Substitutions in a minibinder against a MarR family regulator

Our target is a MarR family winged helix-turn-helix transcriptional regulator from an unclassified Mesorhizobium.

Here is the target sequence: LPISALGHTLKPLIRDGYVETFPDKDDRRVKRVRLTPRGQAKLDEALKLWSVAQRQFEDKVGAEQAAKLRAALDAVAELDLEMPTAAPSN

And here is the starting binder: EESEEEAEKILEALEEQAILLQIAAEEQGVDKKTISRLMKILTKLIKKFAKAVKEGDSEKQIIVLGAFLTAAQSLLDKIQ

The predicted pose of the binder on its target:
Amino acid sequence: LPISALGHTLKPLIRDGYVETFPDKDDRRVKRVRLTPRGQAKLDEALKLWSVAQRQFEDKVGAEQAAKLRAALDAVAELDLEMPTAAPSN
Amino acid sequence: EESEEEAEKILEALEEQAILLQIAAEEQGVDKKTISRLMKILTKLIKKFAKAVKEGDSEKQIIVLGAFLTAAQSLLDKIQ
């Protein structure tokens, strides 16, 4: 059970039935998590909302900048490197 | 004030979605280093979104939200 900076968010997901925990079968000290069917449905619903928000983002920054960000993130997903959060200083 | 309340709901949703996505990726066998790198980016973007909400900076909210969704989509594509 990897506890990240989002640990306070995990408990409500377990409480509401979106996520369940179970002990690792090889090492009981390790807690593992998995999505319940309700959790998967909640993620699928979020995908619908993402389409709308993504269009707003592209309208704001332009398709060229959005494509560059996507390409950089795809590269990070393939490689082990740091991902910049913003290219120019704010 | 309706957009401020909406932004708070979006923040909560981003946190929930990041965790759900991490769990889904682990279940599908996505490389752990890939998950770790993208989750660090998602976590940082969630924090930036929360800051933009506190500052009332709706333009920054849109930009950061878009970056979050782009990173989340990259991880989602690895699940599929």

Every structure and binding effect we discuss is a prediction, and none is an experimental finding.

We begin by changing the binder from A to L at position 24 and D to S at position 31. After these substitutions, it is predicted to hold the target about as tightly as before. In the first helix, leucine settles against target L35, which alanine only grazes, while position 31 sits in a loop with no lasting target contact either way. Salt bridges to target R70 and E78 disappear elsewhere. The starting sequence remains our working design.

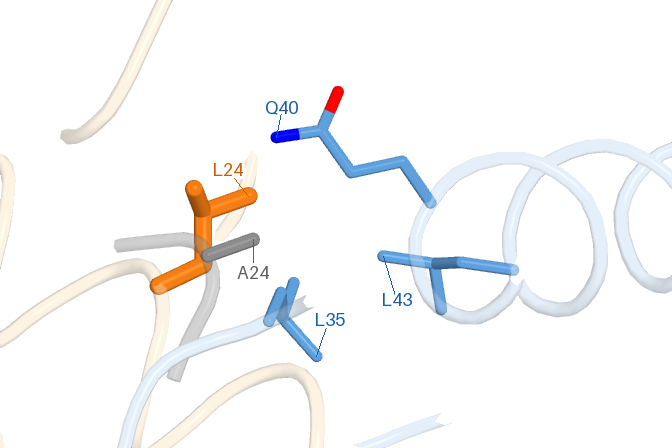
A to L at position 24, with the old side chain gray, the new one orange, and target L35, Q40 and L43 blue. Throughout, dashed lines are the polar contacts of just the one model drawn; the text counts only contacts that most of the models share.

The variant with E to L at position 16 and A to G at position 71 binds about as tightly as the working design in the prediction. Leucine gives up a salt bridge to target K42 but touches L13, Y18 and K42, so nonpolar contact may compensate for the lost charge pair. Glycine, in the third helix, loses most of alanine's contact with target L73. We keep neither.

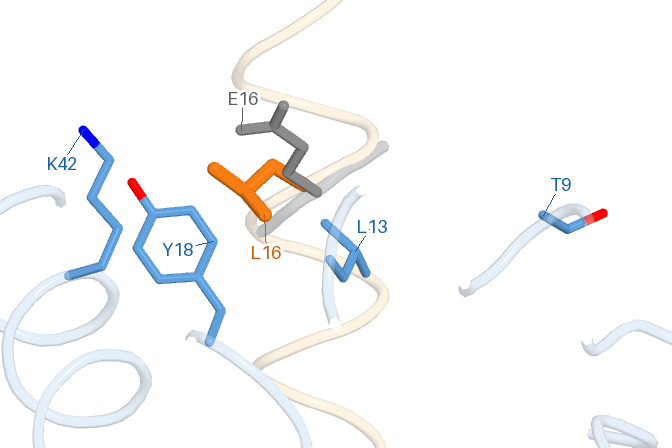
E to L at position 16, beside target T9, L13, Y18 and K42.

Given T to F at position 34, the next variant is expected to equal the working design. This threonine, in the second helix, rests against target A77 and hydrogen bonds to its backbone. Phenylalanine keeps the contact, but its ring cannot form that bond, and binder K78 loses its salt bridge to target E78. With nothing gained, threonine stays.

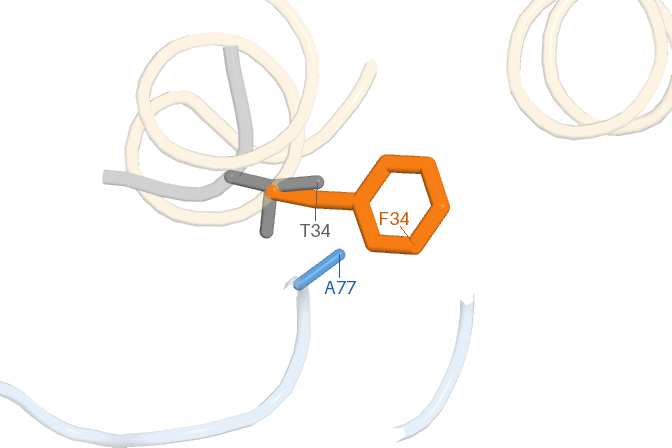
T to F at position 34, beside target A77.

After I to E at position 23 and D to E at position 77, the binder is predicted to hold on more loosely than the working design. Binder I23 lies against target V19, V33, R34 and L35, a largely nonpolar patch of strands, and binder D77 pairs with target R70. Burying a charge in that patch is plausibly costly, but the variant cannot be placed reliably and we cannot separate the substitutions. We drop both.

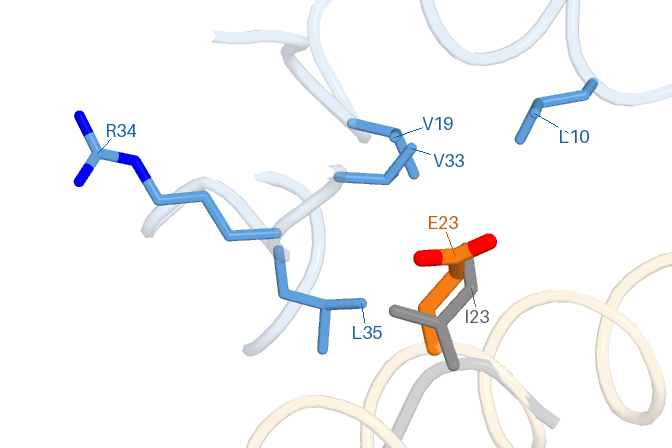
I to E at position 23, with target L10, V19, V33, R34 and L35.

Now take E to K at position 27 with A to I at position 71. This variant's computed binding is weaker than the working design's. The glutamate leans on target R34 and hydrogen bonds to the backbone of L35, while the alanine meets target L73. Lysine might be repelled by the arginine, or isoleucine might crowd the leucine. We have no dependable structure to decide between these ideas, and neither substitution goes forward.

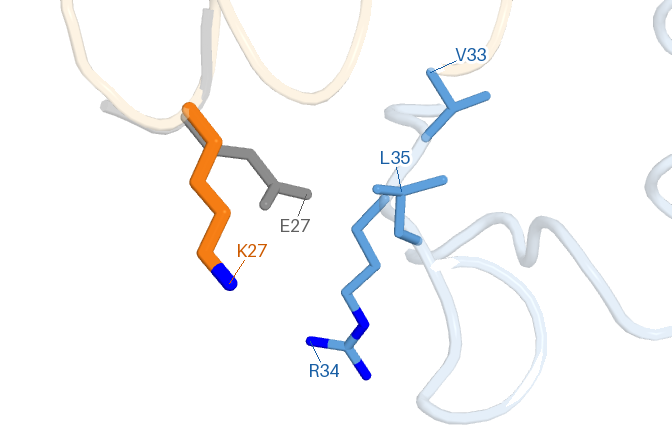
E to K at position 27, near target V33, R34 and L35.

Given I to G at position 46 and T to S at position 70, the variant is expected to surpass the working design. Glycine gives up isoleucine's contact with target L6. Serine touches only target L69, where threonine also reaches R70 and L73, and binder E16 loses its salt bridge. These losses do not explain a gain. Perhaps trimming a side chain lets the helices seat more comfortably, though we cannot say which substitution matters. Both enter the working design.

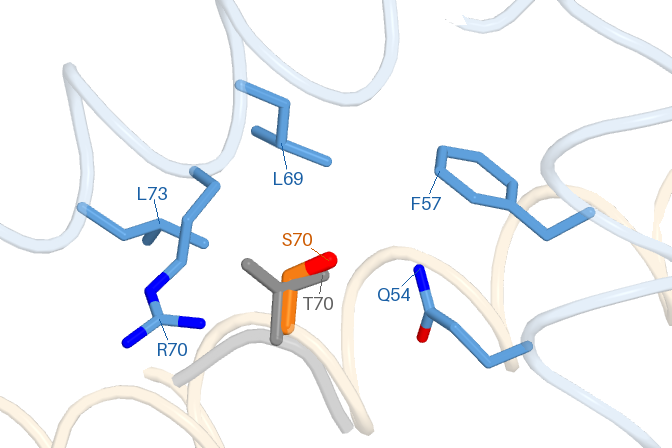
T to S at position 70, among target Q54, F57, L69, R70 and L73.

After I to L at position 23 and I to F at position 62, the modelled grip is about the same as that of our new working design. Leucine keeps target V19 and V33 but loses L6, R34 and L35. Phenylalanine keeps target F57 and K60 but loses Q56. Other contacts fade too, so it may be enough that both positions stay hydrophobic. We retain the isoleucines.

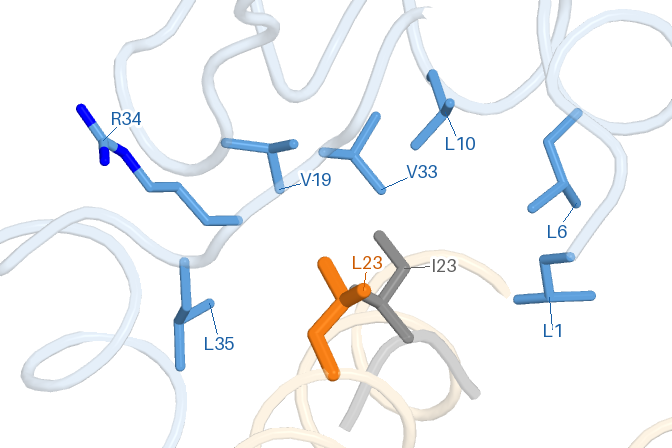
I to L at position 23, with target residues including V19, V33, R34 and L35.

A variant carrying F to M at position 68 and L to I at position 69 is predicted to bind less tightly than the working design. Binder F68 only brushes target W50, whereas binder L69 lies across W50, A53 and Q54. The new arrangement is too uncertain to read. Isoleucine branches close to the backbone and may fit poorly here, or the phenylalanine may support the binder's own fold. We set both substitutions aside.

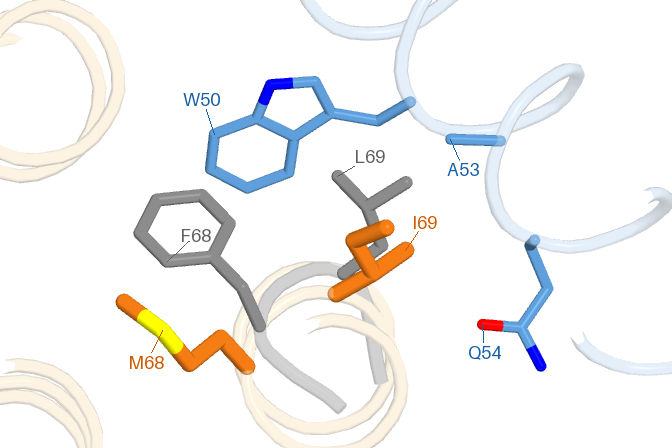
L to I at position 69 and F to M at position 68, near target W50, A53 and Q54.

Given S to I at position 70 alone, the variant is expected to fall short of the working design. Serine sits against target L69, and with isoleucine no trustworthy complex emerges. Like the threonine we replaced earlier, isoleucine branches at its first side-chain carbon, which suggests that bulk right beside the backbone is unwelcome here. Serine stays.

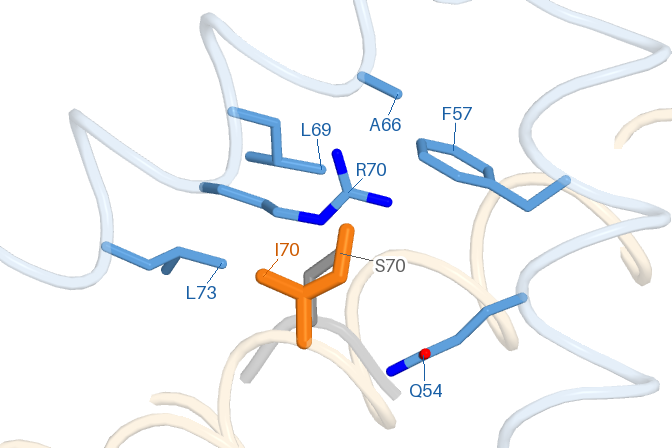
S to I at position 70, among target Q54, F57, A66, L69, R70 and L73.

After E to F at position 59, the binder's predicted hold is looser than the working design's. Glutamate, early in the third helix, lies against target K60, while phenylalanine finds no stable partner. Binder A67 gains contact with target L69, but binder T34 and L65 lose target A77 and A53, respectively. An acid beside that lysine may help position the whole binder, and we keep it.

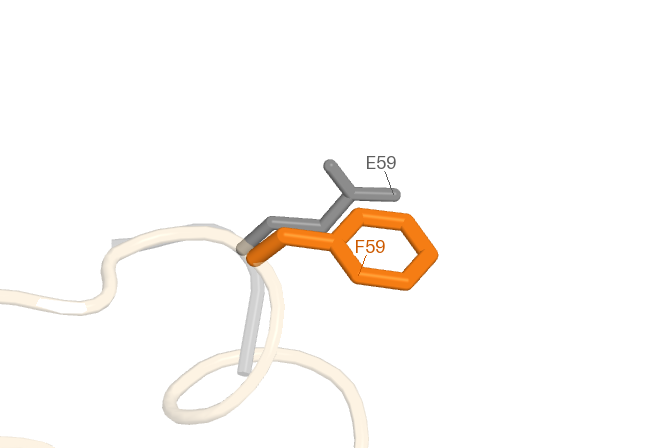
E to F at position 59, with the old binder laid onto the new pose and no target residue near enough to draw.

Next come A to L at position 24 and S to T at position 74, and this variant is computed to bind more tightly than the working design. Leucine makes firm contact with target L35 and L43, which alanine scarcely reaches. Threonine trades serine's hydrogen bond to target D74 for contact with target L73. Both add nonpolar contact, a plausible source of the gain. Leucine 24 brought no benefit earlier, but in a different background, so neither gets sole credit. We carry both forward.

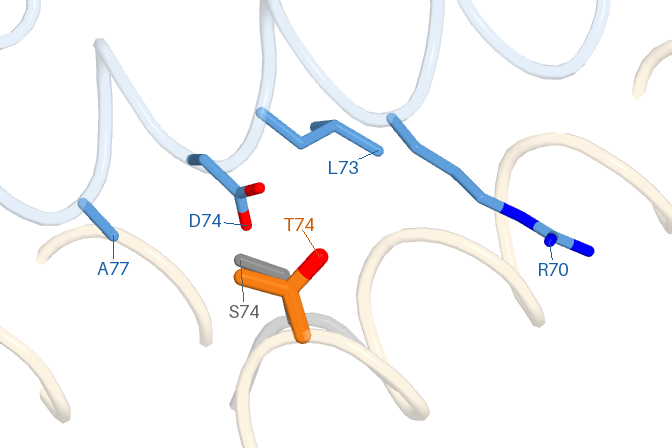
S to T at position 74, beside target R70, L73, D74 and A77.

Given T to I at position 34 and S to R at position 70, we expect binding to match the updated working design. Isoleucine still touches target A77 but loses the backbone hydrogen bond. Arginine keeps target L69, adds A66, hydrogen bonds to Q54 and forms a salt bridge with E58. So position 70 can take a long residue, perhaps because this one is flexible and unbranched near the backbone. Gains and losses may cancel, and we adopt neither.

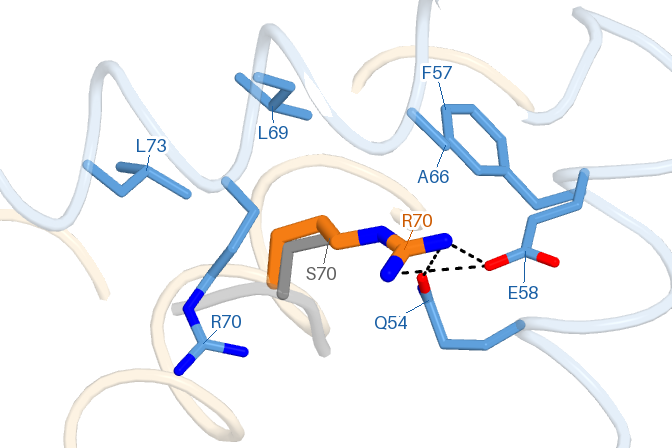
S to R at position 70, with target residues including Q54, E58, A66 and L69.

After I to F at position 41 and T to D at position 74, the binder is predicted to hold on far more loosely than the working design. Both original residues touch target L73, and the variant has no reliable placement. A rigid ring could overcrowd that spot, and aspartate would bring a charge beside the leucine and near the target's own D74. Either could be responsible, and we discard both.

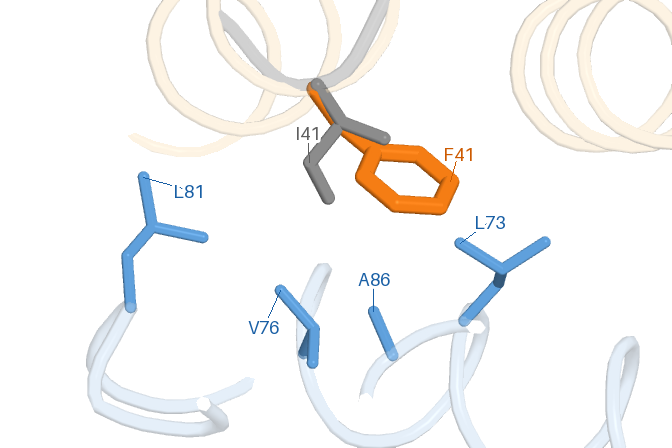
I to F at position 41, with the variant laid onto the earlier design's pose, near target L73, V76, L81 and A86.

The variant with only D to S at position 31 has about the same predicted affinity as the working design. Neither side chain engages the target consistently from this loop, which probably explains why removing the charge matters so little. Binder Q22 loses contact with target L1 at no evident cost. Aspartate stays.

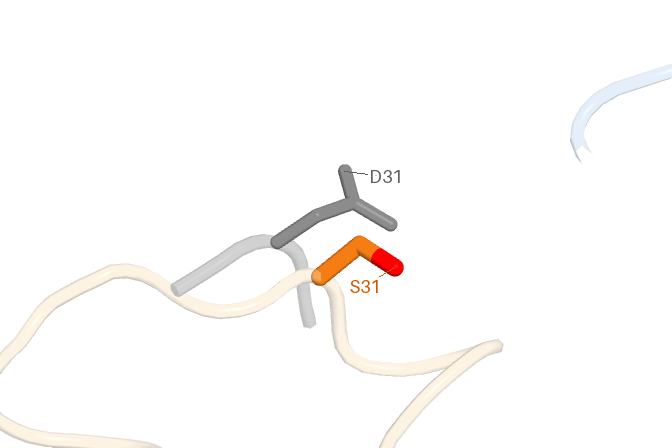
D to S at position 31, with no target residue close enough to show.

Given L to Y at position 76, the variant is expected to be on a par with the working design. Leucine, late in the third helix, touches target L47 and W50. Tyrosine keeps only L47, and the contact between binder Q22 and target L1 again disappears. The site seems to tolerate a ring without rewarding it, so we keep leucine.

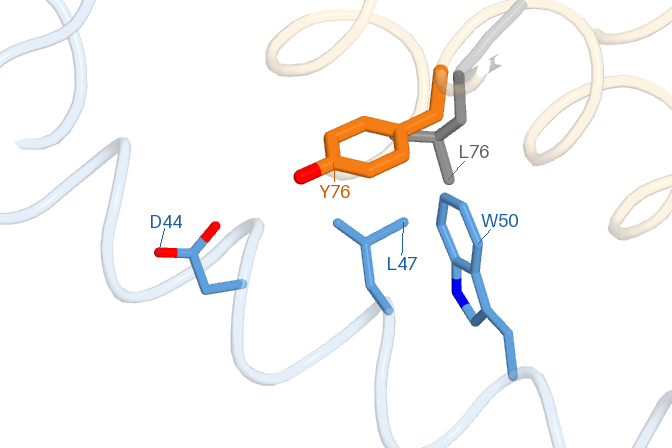
L to Y at position 76, near target D44, L47 and W50.

After L to A at position 69, the binder is predicted to hold on far more tightly than the working design. Leucine touches target W50 and A53, whereas alanine touches W50 and Q54. Binder Q22 and S70 lose their contacts with target L1 and L69, so added contact is hardly the explanation. More likely, a small, helix-favoring residue lets the third helix settle against the bulky tryptophan, which would also fit the weaker variant containing isoleucine here. Alanine joins the working design.

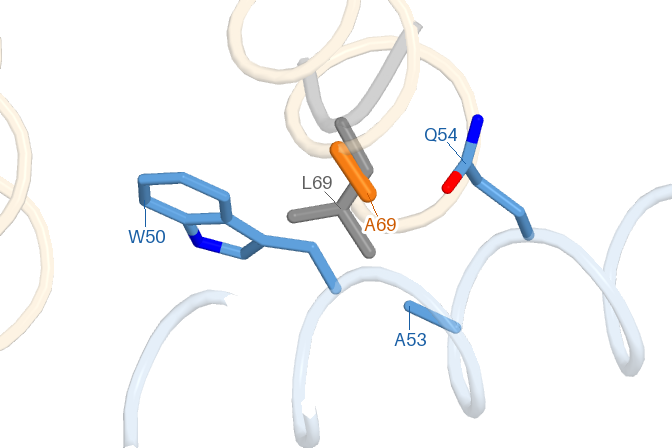
L to A at position 69, facing target W50, A53 and Q54.

In this background we return to T to F at position 34, and the variant is predicted to bind less tightly than the working design. The ring touches target A77 and L81, but the hydrogen bond to the A77 backbone is gone. Binder R37 also stops resting against target L79, while binder F68 gains W50. The same substitution was neutral earlier, so its cost apparently depends on the rest of the interface. We keep threonine.

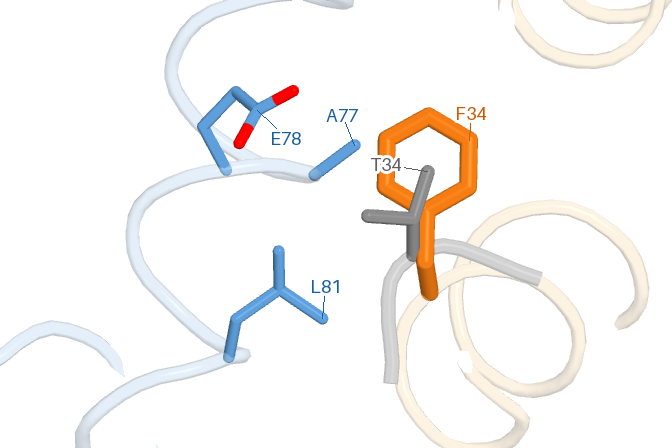
T to F at position 34, with target A77, E78 and L81.

Our best design overall therefore carries A to L at position 24, I to G at position 46, L to A at position 69, T to S at position 70 and S to T at position 74. It is predicted to bind far better than the start, and its interface is modelled with confidence.

Here is its sequence: EESEEEAEKILEALEEQAILLQILAEEQGVDKKTISRLMKILTKLGKKFAKAVKEGDSEKQIIVLGAFASAAQTLLDKIQ

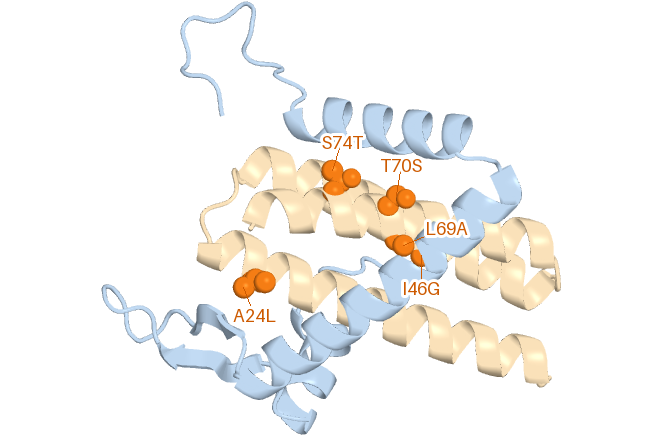
The whole final complex, with the target pale blue, the binder pale orange, and side chains that differ from the start as orange spheres.

So what does this target want from a binder? Along the first helix, the predictions favor hydrophobic residues at positions 19, 20, 23 and 24, covering target L13, V19, V33, L35 and L43, with binder Q17 hydrogen bonding to target W50 and binder E27 to the backbone of L35. From the second helix, T34 and R37 supply hydrogen bonds to the target backbone around A77. Binder I41, A71 and T74 surround target L73 with modest, uncharged side chains, while binder E59, D77 and K78 offer complementary charges to target K60, R70 and E78.

The clearest single preference is for alanine at binder position 69, facing target W50. Next door, position 70 accepts serine or arginine, but isoleucine is best avoided. The predictions also argue against phenylalanine at 59 and, in the best design, at 34. With less certainty, because these substitutions came in pairs, they discourage acids at 23 and 74, lysine at 27, and extra bulk at 41 and 71. What they favor overall is covering the target's nonpolar patches while leaving the third helix room to sit close.